Tuning a nanobody against a DUF4833 protein

The target is a DUF4833 domain-containing protein from Bacteroidota, and the sequence used here may cover just one domain of it. The binding site brings together a helix carrying tyrosines, neighbouring strands, and a loop rich in aromatic side chains.

Target sequence: MNFLLSIWLVTMAMAPVREAPKAEPCECTIGNQFPTPPKDQGSLFYIQRTPNTNTIMYDVNLDRGVPNEEEPVRVYWLRYGENGQKEDLSYIQRHYAYGIKSRKLENNTFELRFVSYKKLPFYLSRSARDNRYHILATVNGKQIEVSRVFLQIEGGSFWLPNVVCAQVKGVDPVSGKEVIQSFKP

Starting nanobody (VHH): QVQLVESGGGLVQAGGSLRLSCTASGYIFSRSIMAWYRQAPGKERELVAAIYPNGKTIYADSVKGRFTISRDNTKNTVSLQMDSLKPEDTAVYYCNADPPPDVPLRGMQFWGQGTQVTVSS

Structure prediction before any mutation:
């Protein structure tokens, strides 16, 4: 479906895009101050969402310089709603909310999908530019080297939240300029 | 302090039935996913069944069709009905409360002390 998006959008100009359900546009309201997590060489991106500042971290899990095949991404909390301490996800959170299903591709590249939202593939690959692993996604036709996902939650139940807007922030992998794209999931 | 109290474990013959119960405080119970985990000797603790506040259920493949999780919000009790028990179901069974992330407590989960279930062949 979108497996050619890692090869730039040049092919999009020439080939018709086959239908995935189109996300509705939105403007996220972030509101409160959210802390910026520390960034080290293993950092990929993080998720923040209303109503609190607790942050879900996504780091590459390297074995001898390459991603672990069973668990290429390590996922954990930083509990900024308390003291910022690192905590593991519960089984339910990992398997039914914030965890990642991965499929290994060639050259230590992985297709990643959130267990709770499978419509948006993320791609883990090493960049020749800086020899670091990054996450690439295409949102609203724009390719993003992802640094942050923000979820605006308004109502619903706590376990079935009403996500009114999702924002993906990062940089254009070619130009390095900031890209922010939002959609209604 | 939140406490989870399990009951209903014991010894049963293969093919038999047991019903486990767990009682938790109302504040934590009403907002939590309630679950049963089990741990056999030499194995890692595994999810058996879970039930959301809205009644949605999750079962491990190994127990689907044999086990039924339910919750009673008036008694703050989660129960696990275990039918057609097999020797491989032998384990210590733990009640678990997984509260919403907005609960401001050290440790995001609460665990019971466990109740032994032994299924003889």
């Amino acid at each position: 479906m979108n497996f050619l998006l890692s090869i730039w959008l040049v092919t999009m100009a020439m080939a018709p895009v086959r239908e995935a359900p189109k996300a509705e546009p939105c403007e996220c309201t972030i509101g409160n101050q959210f802390p910026t997590p520390p960034k080290d060489q293993g950092s990929l991106f993080y998720i923040q969402r209303t109503p609190n500042t607790n942050t879900i971290m996504y780091d590459v899990n390297l074995d001898r310089g390459v991603p672990n095949e069973e668990e290429p991404v390590r996922v954990y909390w930083l509990r900024y709603g308390e003291n910022g301490q690192k905590e593991d996800l519960s089984y339910i959170q990992r398997h039914y909310a914030y965890g990642i299903k991965s499929r290994k591709l060639e050259n230590n590249t992985f297709e990643l999908r959130f267990v709770s939202y499978k419509k948006l593939p993320f791609y883990l690959s090493r960049s020749a530019r800086d020899n670091r692993y990054h996450i690439l996604a295409t949102v609203n036709g724009k390719q993003i080297e992802v640094s942050r996902v923000f979820l605006q939650i308004e109502g619903g139940s706590f376990w079935l939240p009403n996500v009114v807007c999702a924002q993906v922030k990062g940089v254009d992998p070619v130009s390095g300029k900031e890209v922010i794209q939002s959609f209604k999931p | 302090q939140v406490q989870l109290v399990e009951s209903g474990g014991g010894l049963v013959q293969a093919g038999g039935s047991l019903r486990l119960s767990c009682t938790a405080s109302g504040y934590i119970f009403s907002r939590s996913i309630m679950a049963w985990y089990r741990q056999a000797p030499g194995k890692e603790r595994e999810l058996v069944a879970a039930i959301y506040p809205n009644g949605k259920t999750i079962y491990a493949d190994s127990v689907k069709g044999r086990f039924t999780i339910s919750r009673d919000n008036t008694k703050n009790t989660v129960s696990l009905q275990m039918d057609s028990l097999k020797p491989e179901d032998t384990a210590v069974y733990y009640c678990n409360a997984d509260p919403p992330p907005d609960v401001p407590l050290r440790g995001m989960q609460f665990w019971g002390q466990g109740t032994q279930v032994t299924v003889s062949s």

Residues are numbered sequentially along each chain, not by an antibody scheme. All structures and effects on binding described here come from computation, not experiment.

At the start, the binder's Ile33, Tyr52, Pro53 and Pro100 gather around target Trp159, while its Pro101 lies against target Trp77 and Phe158. On the target helix, Tyr91 meets the binder's framework and Tyr96 meets CDR2. Each mutant is made from, and compared with, the best design so far, called the baseline.

1. D98E, in CDR3, ranks better than the starting design. The binder's Asp98 hydrogen-bonds to target Ser90. Glutamate, a methylene longer, keeps that bond, adds one to target Gln93 and rests against target Trp159. The extra reach probably outweighs the packing lost elsewhere, between binder Ile33 and target Ile92 and between binder Gln109 and target Ser90. This mutant becomes the baseline.

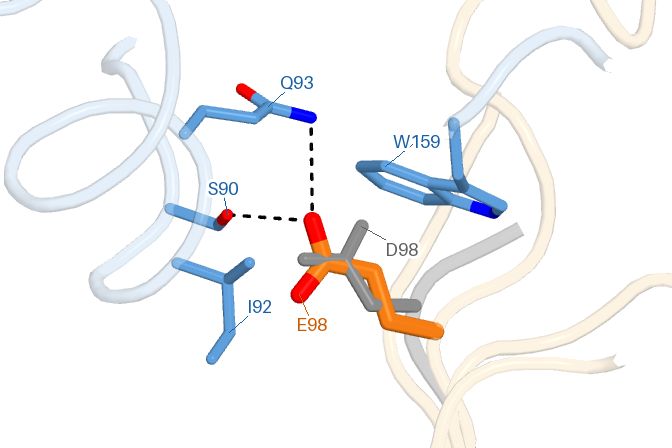
D98E near target Ser90, Ile92, Gln93 and Trp159, with the old side chain in gray, the new one in orange and target residues in blue. Each close-up shows one of several predicted models, with close polar atoms joined by dashes; the text counts only contacts that most of the models share.

2. I58W, in CDR2, comes out far behind in the prediction. The binder's Ile58 packs against Tyr96 on the target helix, whereas the tryptophan mutant cannot be placed on the target with confidence. A large, rigid indole may not fit where the compact isoleucine does. Ile58 stays.

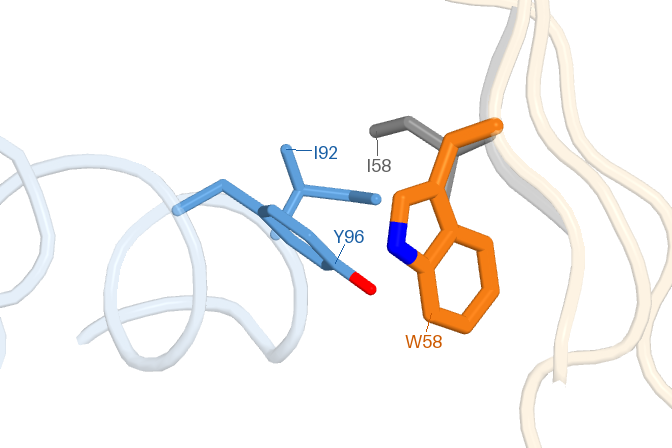
I58W, with the mutant laid onto the earlier design's pose, beside target Ile92 and Tyr96.

3. P100D, in CDR3, is predicted to strengthen binding. The binder's Pro100 packs against target Phe158. Aspartate preserves that contact and also hydrogen-bonds to the backbone of Phe158, which a proline side chain cannot do. Nearby, binder Asp102 gains a salt bridge with target Arg49 and a hydrogen bond to target Asn52. Binder Ile33 regains target Ile92, though binder Pro53 leaves target Trp159. Replacing the rigid proline may let the loop settle into these polar contacts. The substitution joins D98E in the baseline.

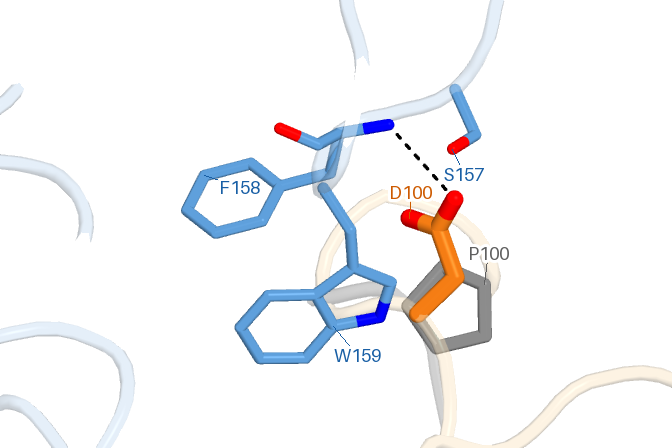
P100D beside target Ser157, Phe158 and Trp159.

4. With I33W, in CDR1, predicted affinity is far lower. The binder's Ile33 touches target Ile92 and Trp159, bridging the helix and the aromatic loop. Tryptophan yields no reliable model of the complex, plausibly because it crowds the space between them. The substitution is dropped.

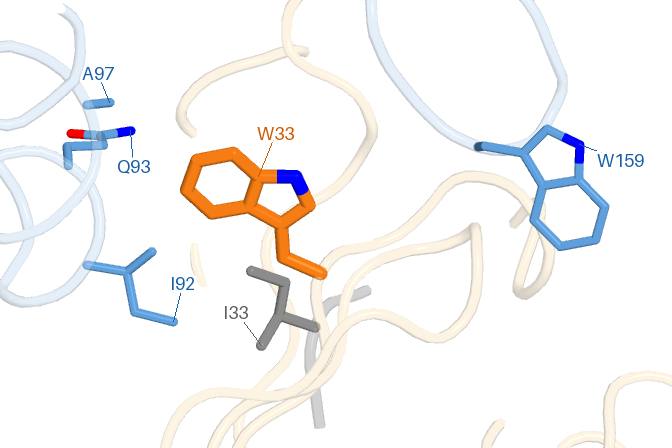
I33W among target Ile92, Gln93, Ala97 and Trp159.

5. D100N and P101E, made together in CDR3, rank far worse. In the baseline, binder Asp100 bonds to the backbone of target Phe158. Binder Pro101 nestles among target Trp77, Gln93, Phe158 and Trp159, and its backbone bonds to target Arg79. The mutant's binding mode is uncertain. Removing the charge at 100 or putting one among aromatic rings at 101 could each be costly, and this mutant cannot separate them. Neither is kept.

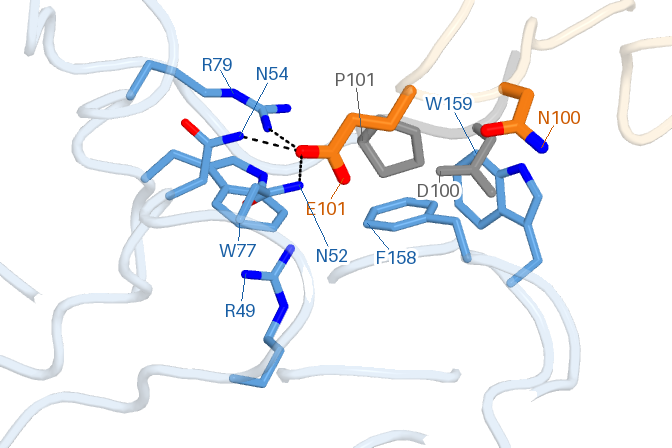
D100N and P101E, with target Arg49, Asn52, Trp77, Arg79, Phe158 and Trp159.

6. P101S, alone in CDR3, comes out behind in the prediction. Proline's broad packing and its backbone bond to target Arg79 give way to a serine that only grazes target Phe158. Binder Tyr37 picks up target Tyr91, and the backbone of binder Glu98 bonds to target Trp159, but these gains do not compensate. Proline probably suits this spot because its nonpolar ring lies well against aromatic faces while restraining the loop. Pro101 is retained.

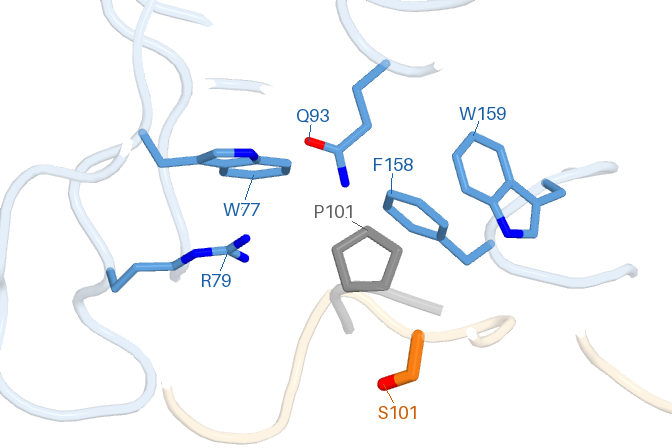
P101S surrounded by target Trp77, Arg79, Gln93, Phe158 and Trp159.

7. E98N, in CDR3, is predicted to weaken binding greatly. The binder's Glu98 bonds to target Ser90 and Gln93 and leans on target Trp159, but with asparagine no dependable pose emerges. Asparagine is both shorter and neutral. Since the equally short aspartate supports a pose in the starting design, charge may matter here as well as reach. The baseline keeps Glu98.

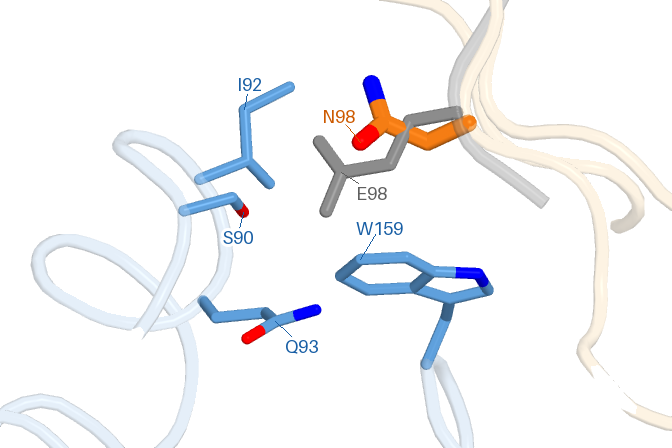
E98N, superimposed on the earlier design's pose, near target Ser90, Ile92, Gln93 and Trp159.

8. N54Y, in CDR2, leaves predicted affinity about the same. The binder's Asn54 touches target Leu160, and tyrosine does likewise, while binder Tyr52 loses its own contact with that leucine. The new ring seems to trade one contact for another without adding much. The baseline is unchanged.

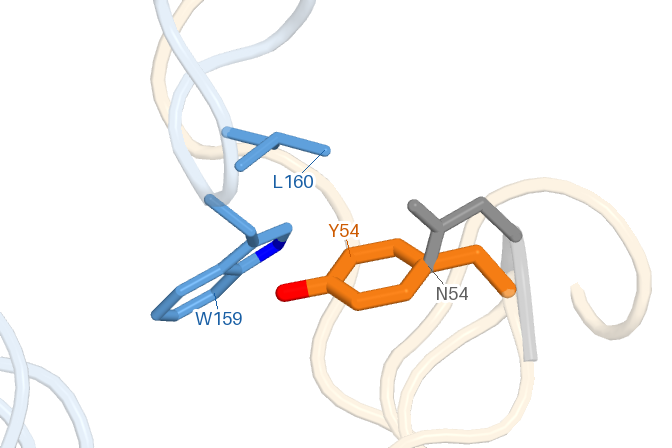
N54Y next to target Trp159 and Leu160.

9. I33V in CDR1 and M108R in CDR3 together come out ahead in the prediction. Valine, a carbon smaller than isoleucine, stays against target Trp159 but gives up target Ile92. Binder position 108 has no lasting contact with the target in either the baseline or the mutant. Elsewhere, the backbone of binder Glu98 gains a hydrogen bond to target Trp159. A smaller residue at 33 might let CDR3 sit closer, but neither substitution is tested alone, so the credit cannot be assigned. Both enter the baseline.

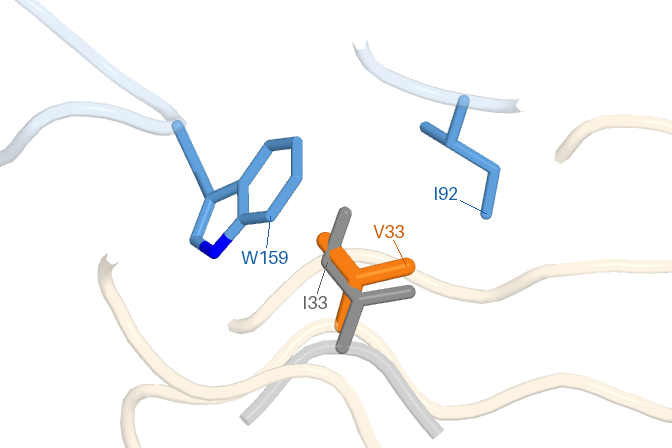
I33V beside target Ile92 and Trp159.

10. D102F, in CDR3, ranks far worse. The binder's Asp102 pairs with target Arg49 and bonds to target Asn52, whereas phenylalanine merely brushes target Arg49 and Phe158. The nanobody shifts on the target, and the bonds from binder Asp100 to target Phe158 and from binder Pro101 to target Arg79 disappear. A bulky nonpolar ring appears ill suited to this charged, polar patch. The mutant is set aside.

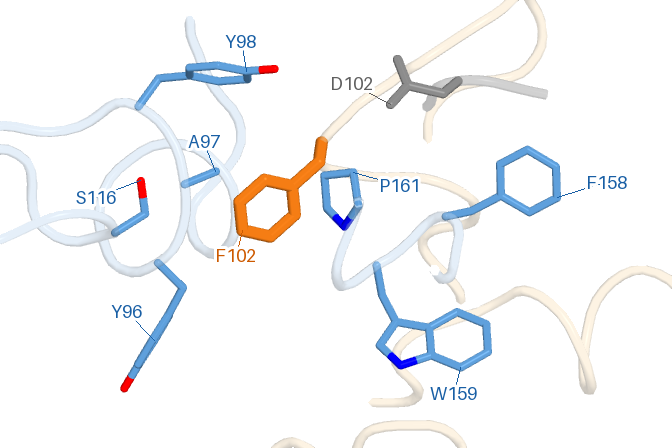
D102F, with the old binder laid onto the new pose, shown with target Tyr96, Tyr98, Phe158 and Trp159.

11. For R106G, in CDR3, the ranking is essentially unchanged. Neither arginine nor glycine holds a steady contact with the target, which probably explains why so long a side chain is dispensable. The backbone bond from binder Glu98 to target Trp159 is lost at no evident cost, suggesting that it contributes little by itself. Arg106 remains in the baseline.

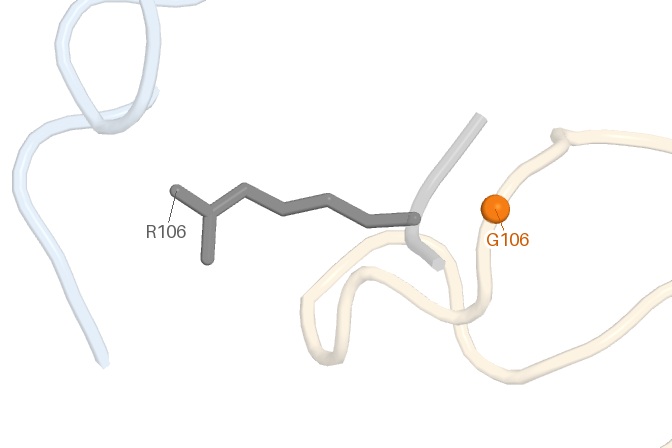
R106G, with the old binder laid onto the new pose and no target residue close enough to draw.

12. Predicted affinity is lower with D102N, in CDR3. Asparagine has nearly the shape of aspartate but no charge. The salt bridge to target Arg49 vanishes, and the hydrogen bond to target Asn52 fades to a marginal touch. Binder Asp100 also loses its bond to target Phe158, and binder Pro101 lets go of target Arg79 and Trp159. Taken with the phenylalanine mutant, this suggests that the charge at 102 anchors the neighbouring stretch of loop. Asp102 stays.

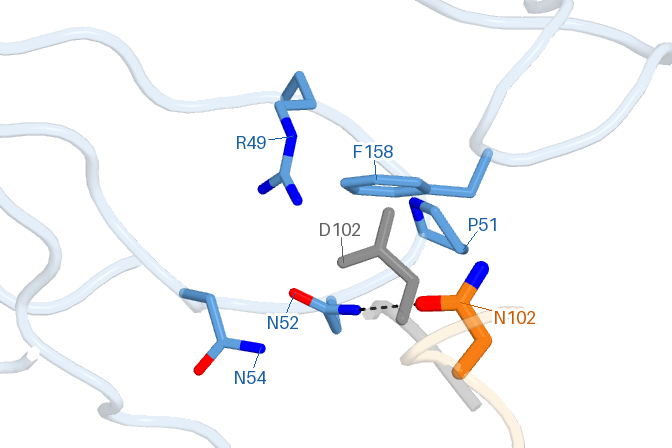
D102N near target Arg49, Pro51, Asn52, Asn54 and Phe158.

13. E98G, in CDR3, falls far behind in the prediction. Glycine removes the side chain that bonds to target Ser90 and Gln93 and packs on target Trp159, and the mutant has no trustworthy placement. The missing contacts are a likely cause, perhaps along with a floppier loop. The substitution is not carried forward.

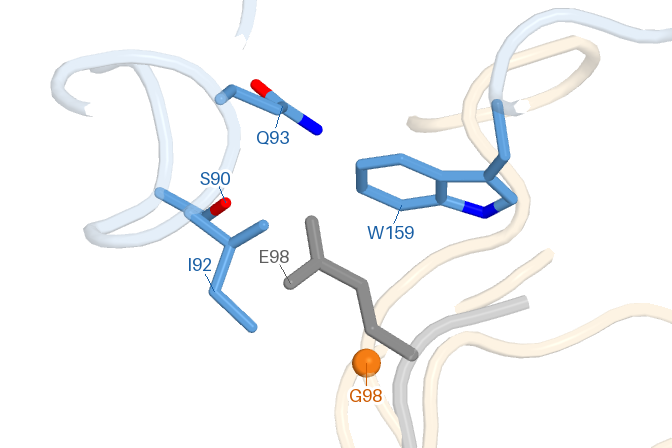
E98G, laid onto the earlier design's pose, with target Ser90, Ile92, Gln93 and Trp159.

14. R106K, in CDR3, ranks level with the baseline. Lysine keeps the positive charge and, like arginine, does not engage the target consistently. Since glycine fares similarly, neither size nor charge seems important at this position. The baseline stands.

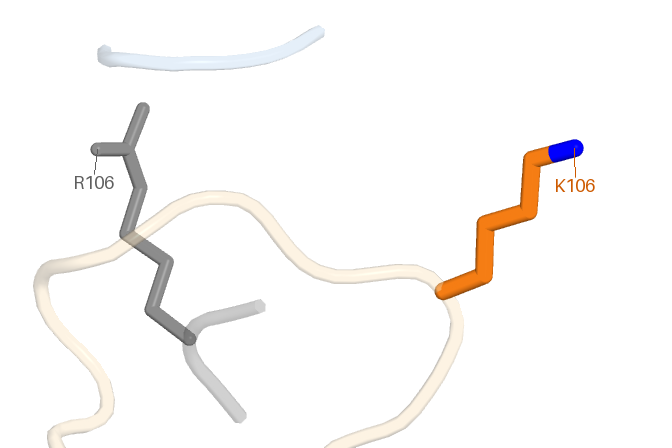
R106K, shown with the old binder on the new pose, with no target residue near enough to appear.

15. D100T, in CDR3, is predicted to weaken binding sharply. Threonine still packs against target Phe158 but lacks aspartate's hydrogen bond to its backbone. Binder Tyr52 also loses target Leu160, and binder Pro101 loses target Trp159. Proline likewise offers packing alone and ranks below aspartate, so the carboxylate's bond is probably valuable. Threonine's branching may further disturb the loop. Asp100 is kept.

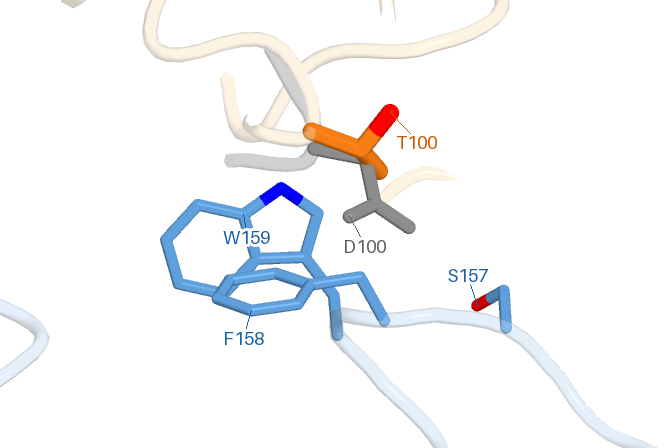
D100T alongside target Ser157, Phe158 and Trp159.

16. E98D, which restores the original CDR3 residue, ranks worse. Aspartate still bonds to target Ser90 but loses target Gln93 and Trp159. Binder Gln109 returns to target Ser90, while binder Asp100 loses its hold on target Phe158. The charge is the same, so length is the likely difference, in agreement with the first mutant. Glu98 stays.

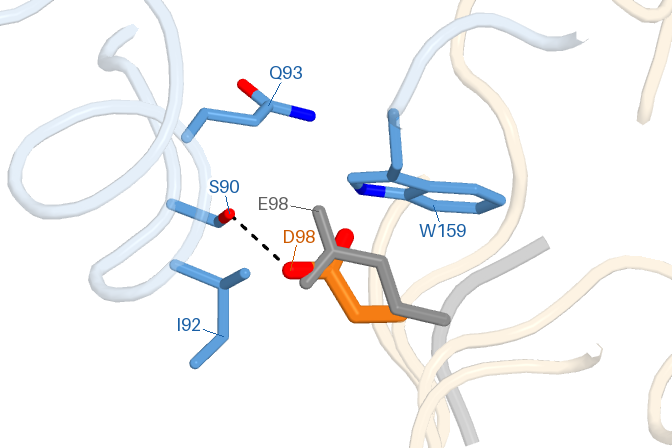
E98D near target Ser90, Ile92, Gln93 and Trp159.

The best design overall carries I33V, D98E, P100D and M108R. It ranks far better than the starting nanobody, and its interface is predicted with confidence.

Final nanobody: QVQLVESGGGLVQAGGSLRLSCTASGYIFSRSVMAWYRQAPGKERELVAAIYPNGKTIYADSVKGRFTISRDNTKNTVSLQMDSLKPEDTAVYYCNAEPDPDVPLRGRQFWGQGTQVTVSS

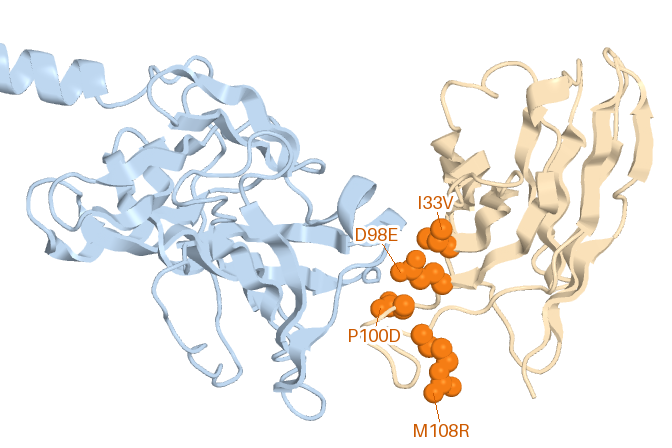
The whole final complex, with the target in pale blue, the binder in pale orange and the side chains that differ from the start as orange spheres.

Against this target, the predictions favor a CDR3 with precisely placed acidic side chains around a proline. Binder position 98 does best with glutamate, long enough to reach target Ser90, Gln93 and Trp159. Position 100 favors aspartate, bonded to the backbone of target Phe158. Pro101 supplies a nonpolar ring against target Phe158 and Trp159, plus a backbone bond to target Arg79. Position 102 calls for a negative charge facing target Arg49 and Asn52.

Around this core, the models favor compact aliphatic residues at binder positions 33 and 58, against target Trp159 and Tyr96. Binder Leu47 covers target Tyr91, and CDR2 covers target Leu160. Positions 54 and 106 tolerate the substitutions tried, and the separate value of Val33 and Arg108 is unresolved. The predictions argue against tryptophan at 33 or 58, neutral residues at 98, 100 or 102, a shorter side chain at 98, and giving up the proline at 101.